User: The target is a HIRAN domain-containing protein from Cellulomonas: MDPSSSTRMPGRLVPAGGGHVPVRVRGFIEDAAPARAQRSERGFAVVLARTEHDVVKVVDGATVLGYLPEAWSRVIDFELWSAEQAGEPALARAVLEGARGDRDLFVMLSWGRRRA

The starting binder is a nanobody: QVQLVESGGGLVQAGGSLRLSCAASGFTSGISYTAWFRRAPGKEREFVAYIFGMSGFTEYTDSVKGRFTISRDHAKNTVSLQMNSLRPEDTAVYYCAKIVLPGPDTYYYWGQGTRVTVSA

Folding the sequences together gives this model.
Amino acid sequence: MDPSSSTRMPGRLVPAGGGHVPVRVRGFIEDAAPARAQRSERGFAVVLARTEHDVVKVVDGATVLGYLPEAWSRVIDFELWSAEQAGEPALARAVLEGARGDRDLFVMLSWGRRRA
Amino acid sequence: QVQLVESGGGLVQAGGSLRLSCAASGFTSGISYTAWFRRAPGKEREFVAYIFGMSGFTEYTDSVKGRFTISRDHAKNTVSLQMNSLRPEDTAVYYCAKIVLPGPDTYYYWGQGTRVTVSA
Repeated sequence: MDPSSSTRMPGRLVPAGGGHVPVRVRGFIEDAAPARAQRSERGFAVVLARTEHDVVKVVDGATVLGYLPEAWSRVIDFELWSAEQAGEPALARAVLEGARGDRDLFVMLSWGRRRA
Repeated sequence: QVQLVESGGGLVQAGGSLRLSCAASGFTSGISYTAWFRRAPGKEREFVAYIFGMSGFTEYTDSVKGRFTISRDHAKNTVSLQMNSLRPEDTAVYYCAKIVLPGPDTYYYWGQGTRVTVSA
């Protein structure tokens, strides 16, 4: 998170304990990445939100950055439901990686449904 | 085809050090992810550390932070885990894993494992 913009997102970290499996976000285009993503050495926070079609969108503020693969949407569904019941946005760590000008977005998740 | 070979395991006394290595071959595409996992007797396999991306992003499970260091050597196409200040609870079979990216599914390719035993 960029200290100069300095508002931390309140919310529940998903998966609890943090993620260690990079999951490629579908539909991401590097131009959509927030400026803070370019300066962040350890990644940046995004929101994971369920949709009515059982697909999870990856969101930064008002911008939809892309979607999780369907299989991963099912894997994380319970944790997202739980965050919704608590009235908290589900936060995940995301990183940009790849060749400059054509990088992909990865959300860091955990194996299966188990919490780390 | 992807092959992973771990090495460097052995018997060491508590407080000692070991360096594990993972040699990978057969990887064909861009974004590199390598992780170490371990399985202690009677327990499930657990995450230890990873190194990811062109930037070399690293993370560690809490119980090894400050004691273990993951690193990679582009020239040798290897990833290493330096393990210092070893404790008996670090006793496990250590597995190297790599992810195939890009692809429709995320899989780990796993090595056969290398045994680490830390005696009291």

Where do they meet?

Advisor: The nanobody covers target strands bearing His20, Pro22, Arg93, Val95, Glu97, Phe106 and Met108, plus loop residues Arg42 and Trp111. It uses its framework and all three CDR loops. Numbering is sequential along each chain, not by an antibody scheme. Structures and binding changes alike come from computation, not the lab.

User: The first trial is Phe57Leu in CDR2, where the phenylalanine rests against target Arg42 and Val95. How does it fare against the start?

Advisor: It is predicted to fare far better and becomes the baseline, the design that later mutations build on. Leu57 keeps the Arg42 contact, and binder Thr58 gains a backbone hydrogen bond to that arginine. The smaller side chain may let the neighbouring backbone settle closer.

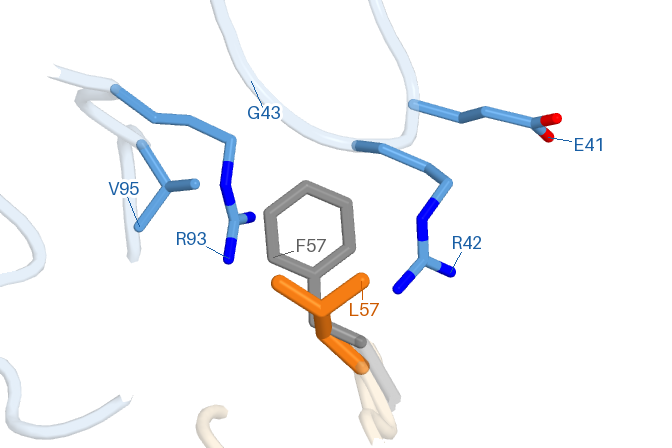
Phe57Leu beside target Arg42, Arg93 and Val95, with the old side chain gray, the new one orange and target residues blue. The close-ups each come from a single predicted structure, whose polar contacts are dashed; the discussion ignores those that don't recur across predictions.

User: Leu57 lies against target Arg42. What does Leu57Ile do to complex formation?

Advisor: Complex formation is predicted to be disfavoured, so leucine stays. Ile57 only grazes target Glu41 and Glu97. Since the two side chains are the same size, branching next to the backbone is probably the poorer fit.

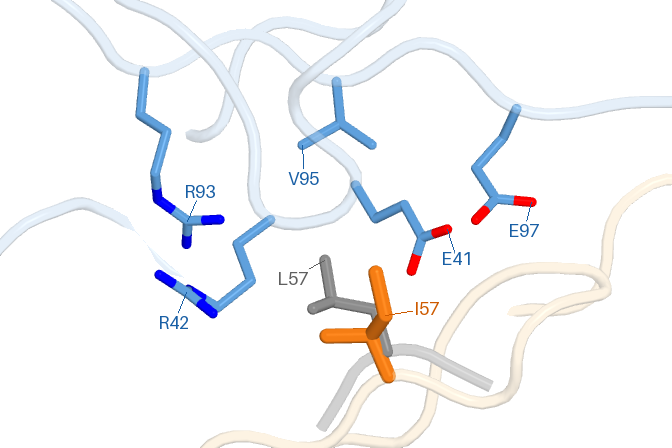
Leu57Ile near target Glu41, Arg42 and Glu97.

User: In CDR2, Ser55 hydrogen-bonds to target Glu97, and the Thr58 backbone to target Arg42. How should Ser55Tyr with Thr58Asp rank?

Advisor: Above the baseline, by prediction, and both carry forward. The pose shifts: Tyr55 meets target Glu41, and Asp58 adds a salt bridge to Arg42, while binder Tyr50 loses its hydrogen bond to target Arg93. Charge pairing and new packing could both help, but this trial cannot separate them.

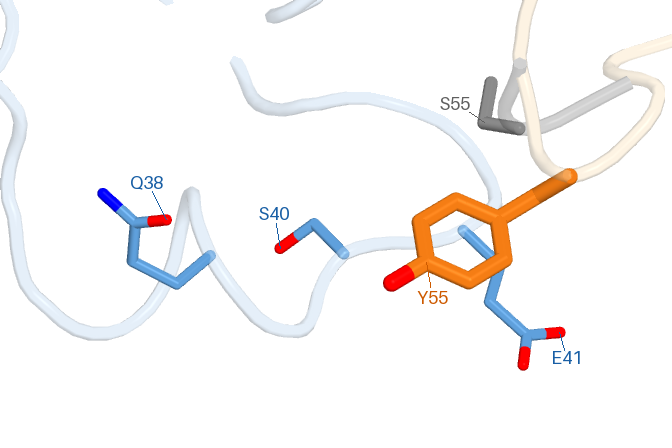
Ser55Tyr near target Gln38, Ser40 and Glu41, with the old binder laid onto the new pose.

User: Tyr55 leans on target Glu41. How does Tyr55Ser fare?

Advisor: It is predicted to fare worse. Serine recovers a hydrogen bond to target Glu97 but leaves Glu41. With Asp58 unchanged, this suggests tyrosine contributes in its own right, perhaps through its broader surface.

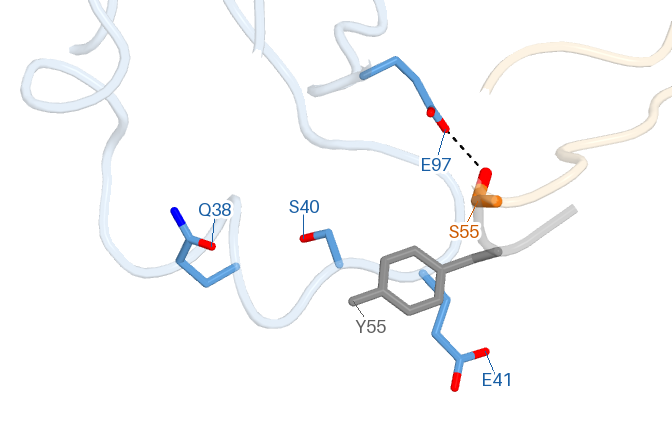
Tyr55Ser near target Glu41 and Glu97.

User: The Met54 backbone hydrogen-bonds to target Glu97, and Thr106 in CDR3 touches target Val21. What is expected of Met54Tyr with Thr106Asn?

Advisor: Complex formation is expected to be disfavoured. Tyr54 keeps the backbone bond, and Asn106 hydrogen-bonds to the target's Trp72 and Pro22 backbone. These contacts do not explain the decline, and neither mutation can be singled out.

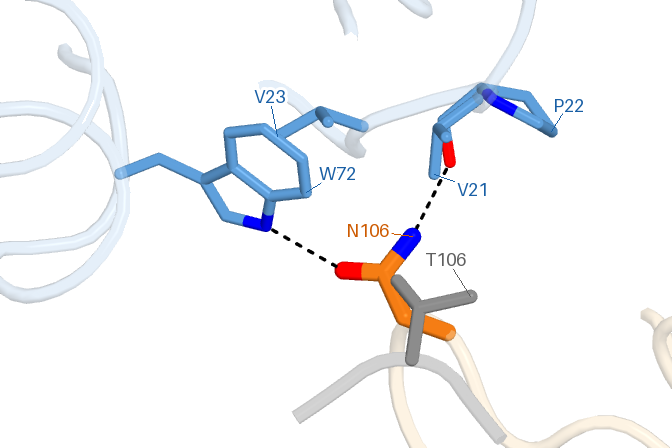
Thr106Asn near target Val21, Pro22 and Trp72.

User: Phe52 in CDR2 sits among target Pro22, Val95, Glu97, Phe106 and Met108, while Leu57 touches target Arg42 and Arg93. Where does Phe52His with Leu57Pro rank?

Advisor: Far below the baseline in the predictions, with no reliable pose to read contacts from. Histidine may be too polar for that largely hydrophobic patch, proline may distort the backbone, or both.

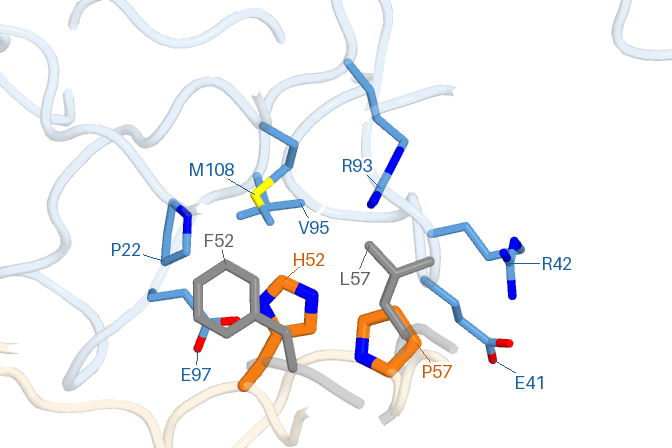
Phe52His and Leu57Pro near target Pro22, Arg42, Val95 and Met108.

User: With Met54 bonded through its backbone to target Glu97, and Leu57 against target Arg42 and Arg93, how does Met54Asp with Leu57Tyr fare?

Advisor: It is predicted to fare far worse. Asp54 keeps the bond but brings a negative charge close to Glu97. Tyr57 contacts target Arg42, Val95 and Glu97, and binder Glu59 loses its salt bridge to Arg42. Repulsion and bulk are both plausible causes.

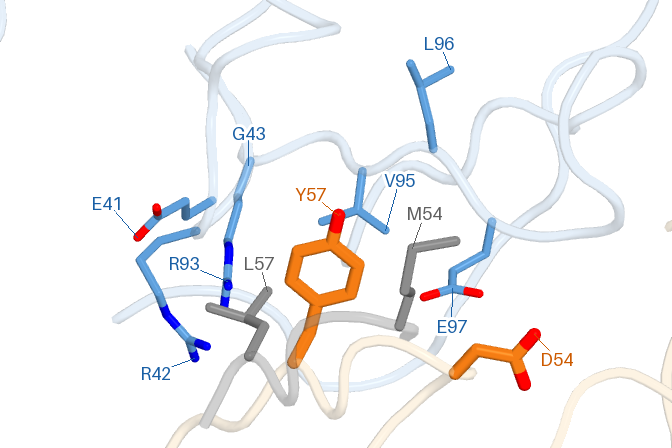
Met54Asp and Leu57Tyr near target Arg42, Val95 and Glu97.

User: How does Leu57Tyr alone, at the position touching those two arginines, affect complex formation?

Advisor: It is predicted to disfavour it. Tyr57 lies against target Arg42, Gly43 and Val95, and binder Asp58 loses its backbone bond to Arg42. As with phenylalanine, a ring here seems to hinder that bond. The previous trial's larger drop suggests Met54Asp adds its own cost.

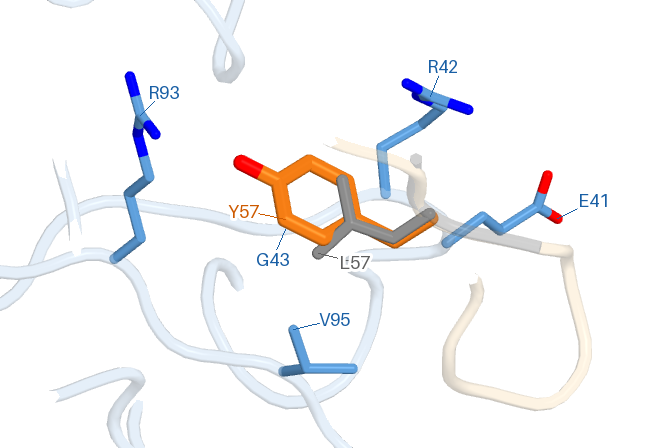
Leu57Tyr near target Arg42, Gly43 and Val95.

User: Gly53 in CDR2 grazes target Glu97, and Tyr55 contacts target Glu41. How should Gly53Asp with Tyr55Phe rank?

Advisor: Its predicted rank is far below the baseline, and its placement is uncertain. Aspartate might crowd the loop or repel Glu97, though the loss of tyrosine's hydroxyl could also matter.

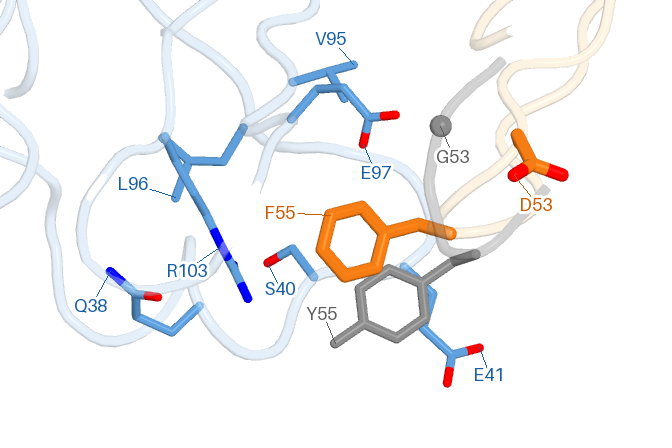
Gly53Asp and Tyr55Phe laid onto the earlier pose, near target Glu41 and Glu97.

User: Tyr33 in CDR1 hydrogen-bonds to the target's His20 backbone and rests on its Pro22. Pro102 in CDR3 brushes target Arg24. How does Tyr33His with Pro102Val fare?

Advisor: Far worse, the prediction says. Both new residues keep those contacts, but binder Tyr55, Leu57 and Ile99 lose their packing with target Glu41, Arg93 and Pro22, respectively. Either mutation may alter how the whole nanobody sits.

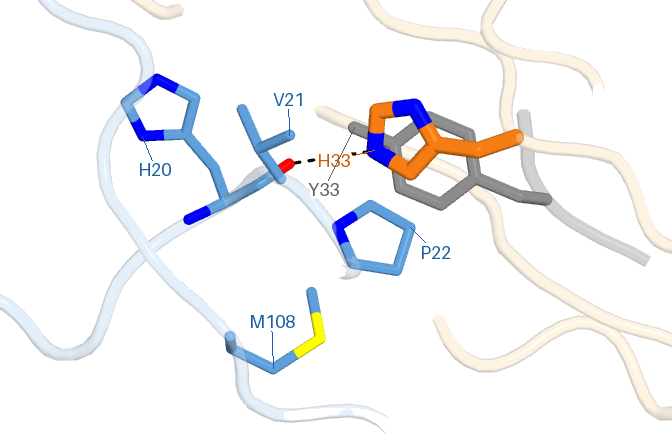
Tyr33His near target His20, Pro22 and Met108.

User: Gly53 lightly touches target Glu97, and Tyr55 meets target Glu41. What do Gly53Ser and Tyr55Ser do together?

Advisor: Complex formation is predicted to be strongly disfavoured. Both serines hydrogen-bond to Glu97, yet binder Phe52 loses contact with target Phe106. The drop exceeds that of Tyr55Ser alone, suggesting the loop needs glycine's small size or flexibility.

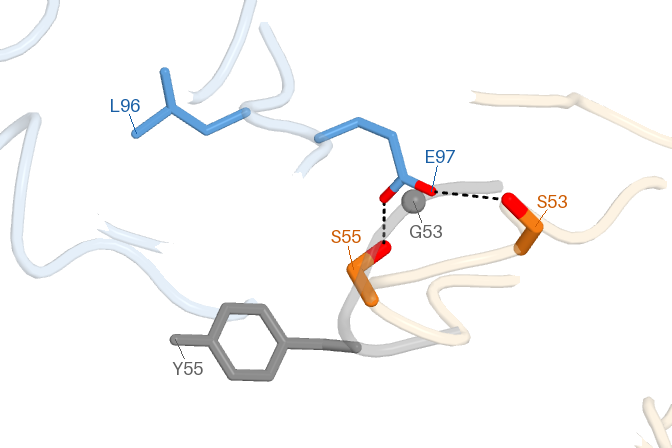
Gly53Ser and Tyr55Ser near target Leu96 and Glu97, with the old binder laid onto the new pose.

User: Gly103 in CDR3 has no consistent target contact. Where does Gly103Trp rank?

Advisor: Below the baseline, as modelled, although tryptophan reaches target Arg24, Val25 and Arg26. The added contact may not repay the cost of replacing a flexible glycine.

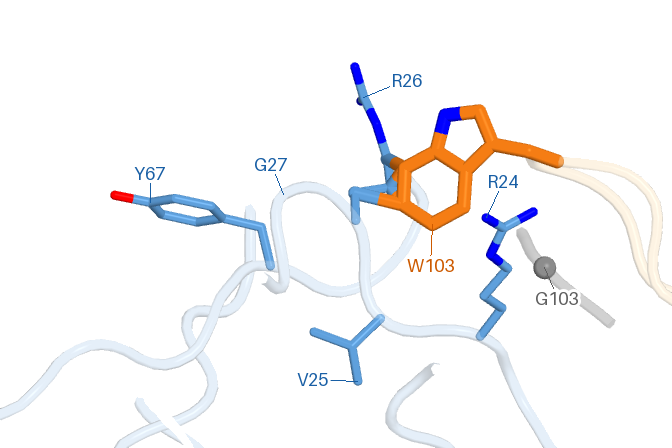
Gly103Trp near target Arg24, Val25 and Arg26, with the old binder laid onto the new pose.

User: Tyr55 touches target Glu41, and Leu57 target Arg42 and Arg93. How does Tyr55Ser with Leu57Tyr fare?

Advisor: It is predicted to fare far worse. Ser55 hydrogen-bonds to target Glu97, and Tyr57 to the target's Arg93 and Arg42 backbone. Each mutation is unfavourable alone, and their costs appear to accumulate despite these bonds.

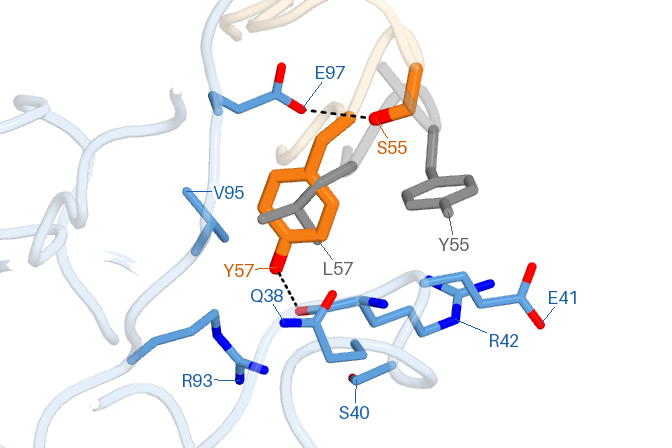
Tyr55Ser and Leu57Tyr near target Glu41, Arg42, Arg93 and Glu97.

User: Tyr50 in CDR2 rests against target His20 and Met108. What does Tyr50Thr do to complex formation?

Advisor: It is predicted to disfavour it strongly, and no dependable pose emerges. Threonine is probably too short to replace the ring's packing.

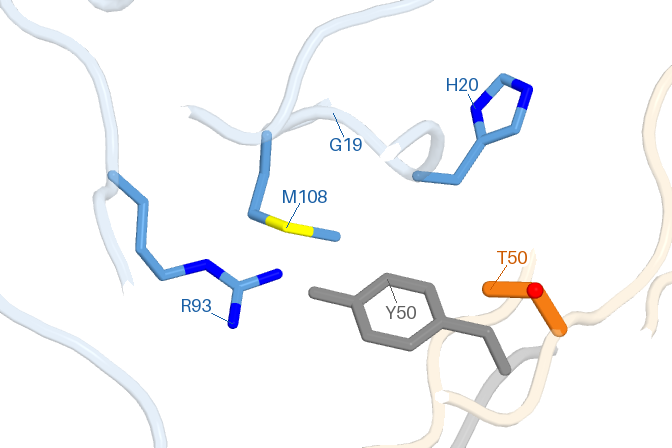
Tyr50Thr near target His20, Arg93 and Met108.

User: Asp58 holds target Arg42 through a salt bridge and a backbone hydrogen bond. How should Asp58Ser rank?

Advisor: Far below the baseline in predicted binding. Ser58 makes neither interaction and only skims Arg42, suggesting the negative charge helps secure this target loop.

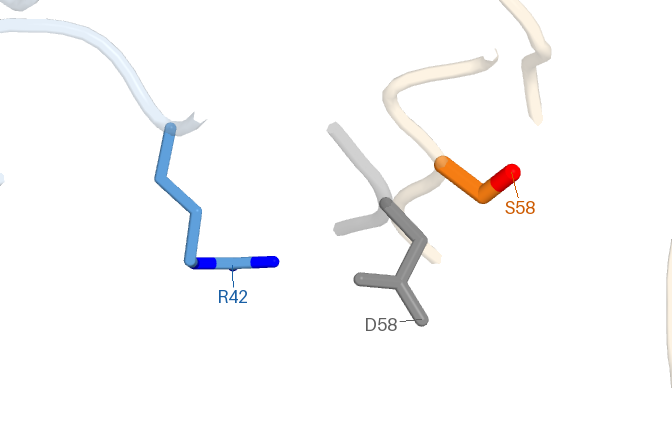
Asp58Ser beside target Arg42.

User: Gly53 just reaches target Glu97. How does Gly53Lys fare?

Advisor: It is predicted to fare far worse. Lysine hardly engages Glu97 despite its opposite charge, and binder Asp58 loses its salt bridge to target Arg42. Loop shape probably matters more here than charge.

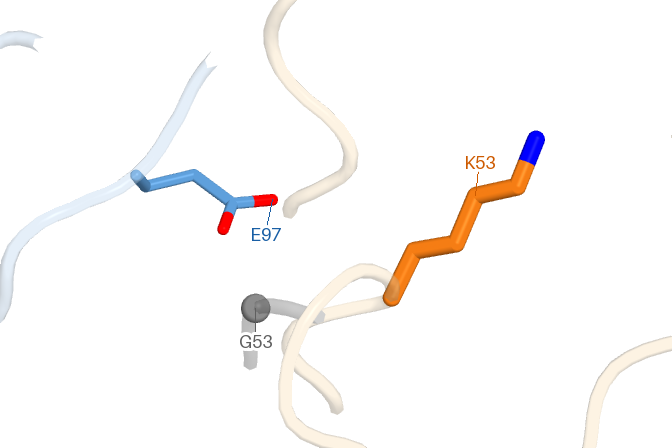
Gly53Lys beside target Glu97.

User: Pro104 in CDR3 brushes target Pro69 and Trp72. What is the effect of Pro104Lys?

Advisor: It is predicted to leave complex formation about unchanged, so proline stays. The Lys104 backbone hydrogen-bonds to target Arg24, and binder Tyr108 to the target's Pro22 backbone, while binder Thr106 leaves target Val21. Gains and losses may cancel.

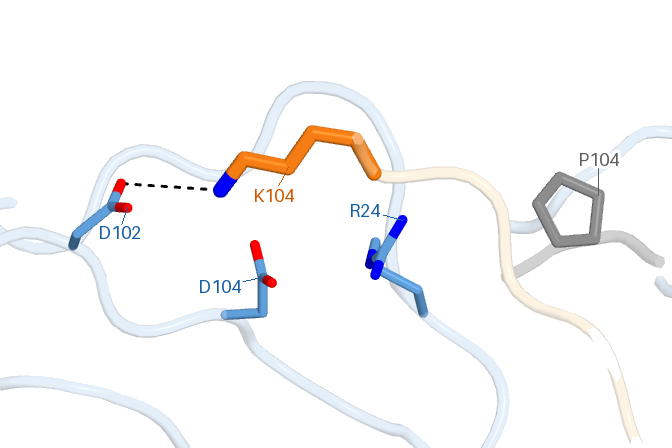
Pro104Lys near target Arg24, Asp102 and Asp104, with the old binder laid onto the new pose.

User: Leu101 in CDR3 makes no lasting target contact. Where does Leu101Trp rank?

Advisor: Above the baseline, by prediction, and it carries forward. Trp101 lies against target Pro22, Arg24 and Phe106. The pose shifts, bringing binder Phe37 onto target Trp111 and taking binder Tyr55 off target Glu41. The large ring probably spans a gap that leucine cannot, extending the hydrophobic patch.

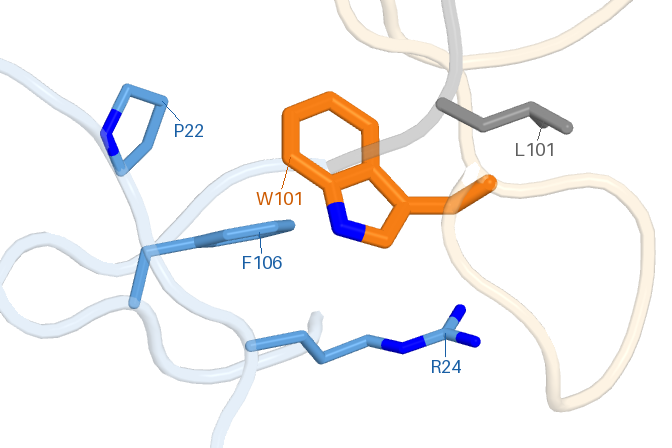
Leu101Trp near target Pro22, Arg24 and Phe106.

User: In this baseline's CDR3, Ile99 grazes target Val21 and Pro22, and the Pro104 backbone hydrogen-bonds to target Arg24. How does Ile99Leu with Pro104Gly fare?

Advisor: It is predicted to fare far worse. Leu99 settles against Pro22, but Gly104 lacks the Arg24 bond, and binder Tyr33 and Phe37 lose packing with target His20. Glycine may loosen the loop, or leucine may reposition it.

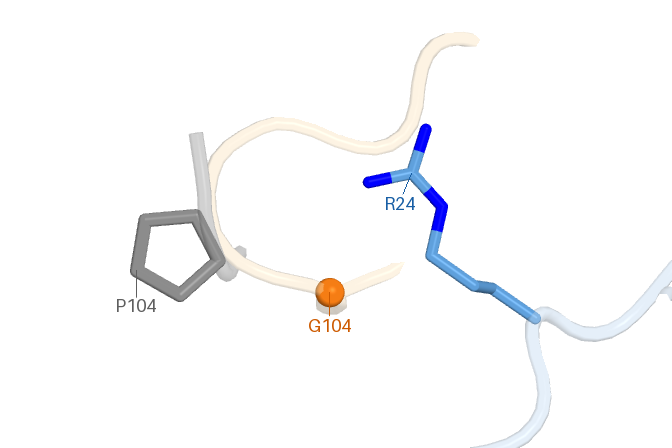
Pro104Gly beside target Arg24.

User: Which design is best overall?

Advisor: The one carrying Ser55Tyr, Phe57Leu, Thr58Asp and Leu101Trp. It ranks far above the start in predicted binding, with a confidently modelled interface.

Its sequence is: QVQLVESGGGLVQAGGSLRLSCAASGFTSGISYTAWFRRAPGKEREFVAYIFGMYGLDEYTDSVKGRFTISRDHAKNTVSLQMNSLRPEDTAVYYCAKIVWPGPDTYYYWGQGTRVTVSA

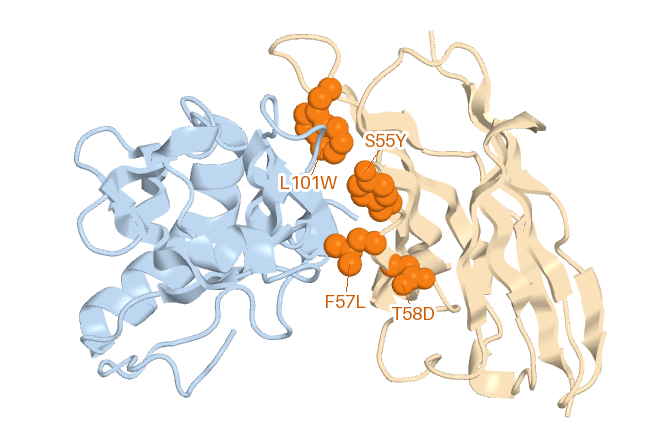
The whole complex, with the target pale blue, the binder pale orange and side chains that differ from the start as orange spheres.

User: What does this target want from a binder?

Advisor: The predictions favour aromatic cover for its strands. Binder Tyr33, Phe37, Phe47 and Tyr50 surround target His20, while binder Phe52 and Trp101 share target Pro22 and Phe106. Of these, only Tyr50 and Trp101 have support from single mutations.

Near target Arg42, they favour leucine at binder position 57 and aspartate at 58. In the best design, Asp58 makes the backbone bond, while binder Glu59 supplies salt bridges to target Arg42 and Arg93. They also favour glycine at binder positions 53 and 103, and tyrosine over serine at 55, although its Glu41 contact does not persist.

They disfavour rings or isoleucine at 57, threonine at 50, serine at 58, and probably any acid beside target Glu97. Extra hydrogen bonds alone are a poor guide, since several variants gain them and still rank lower.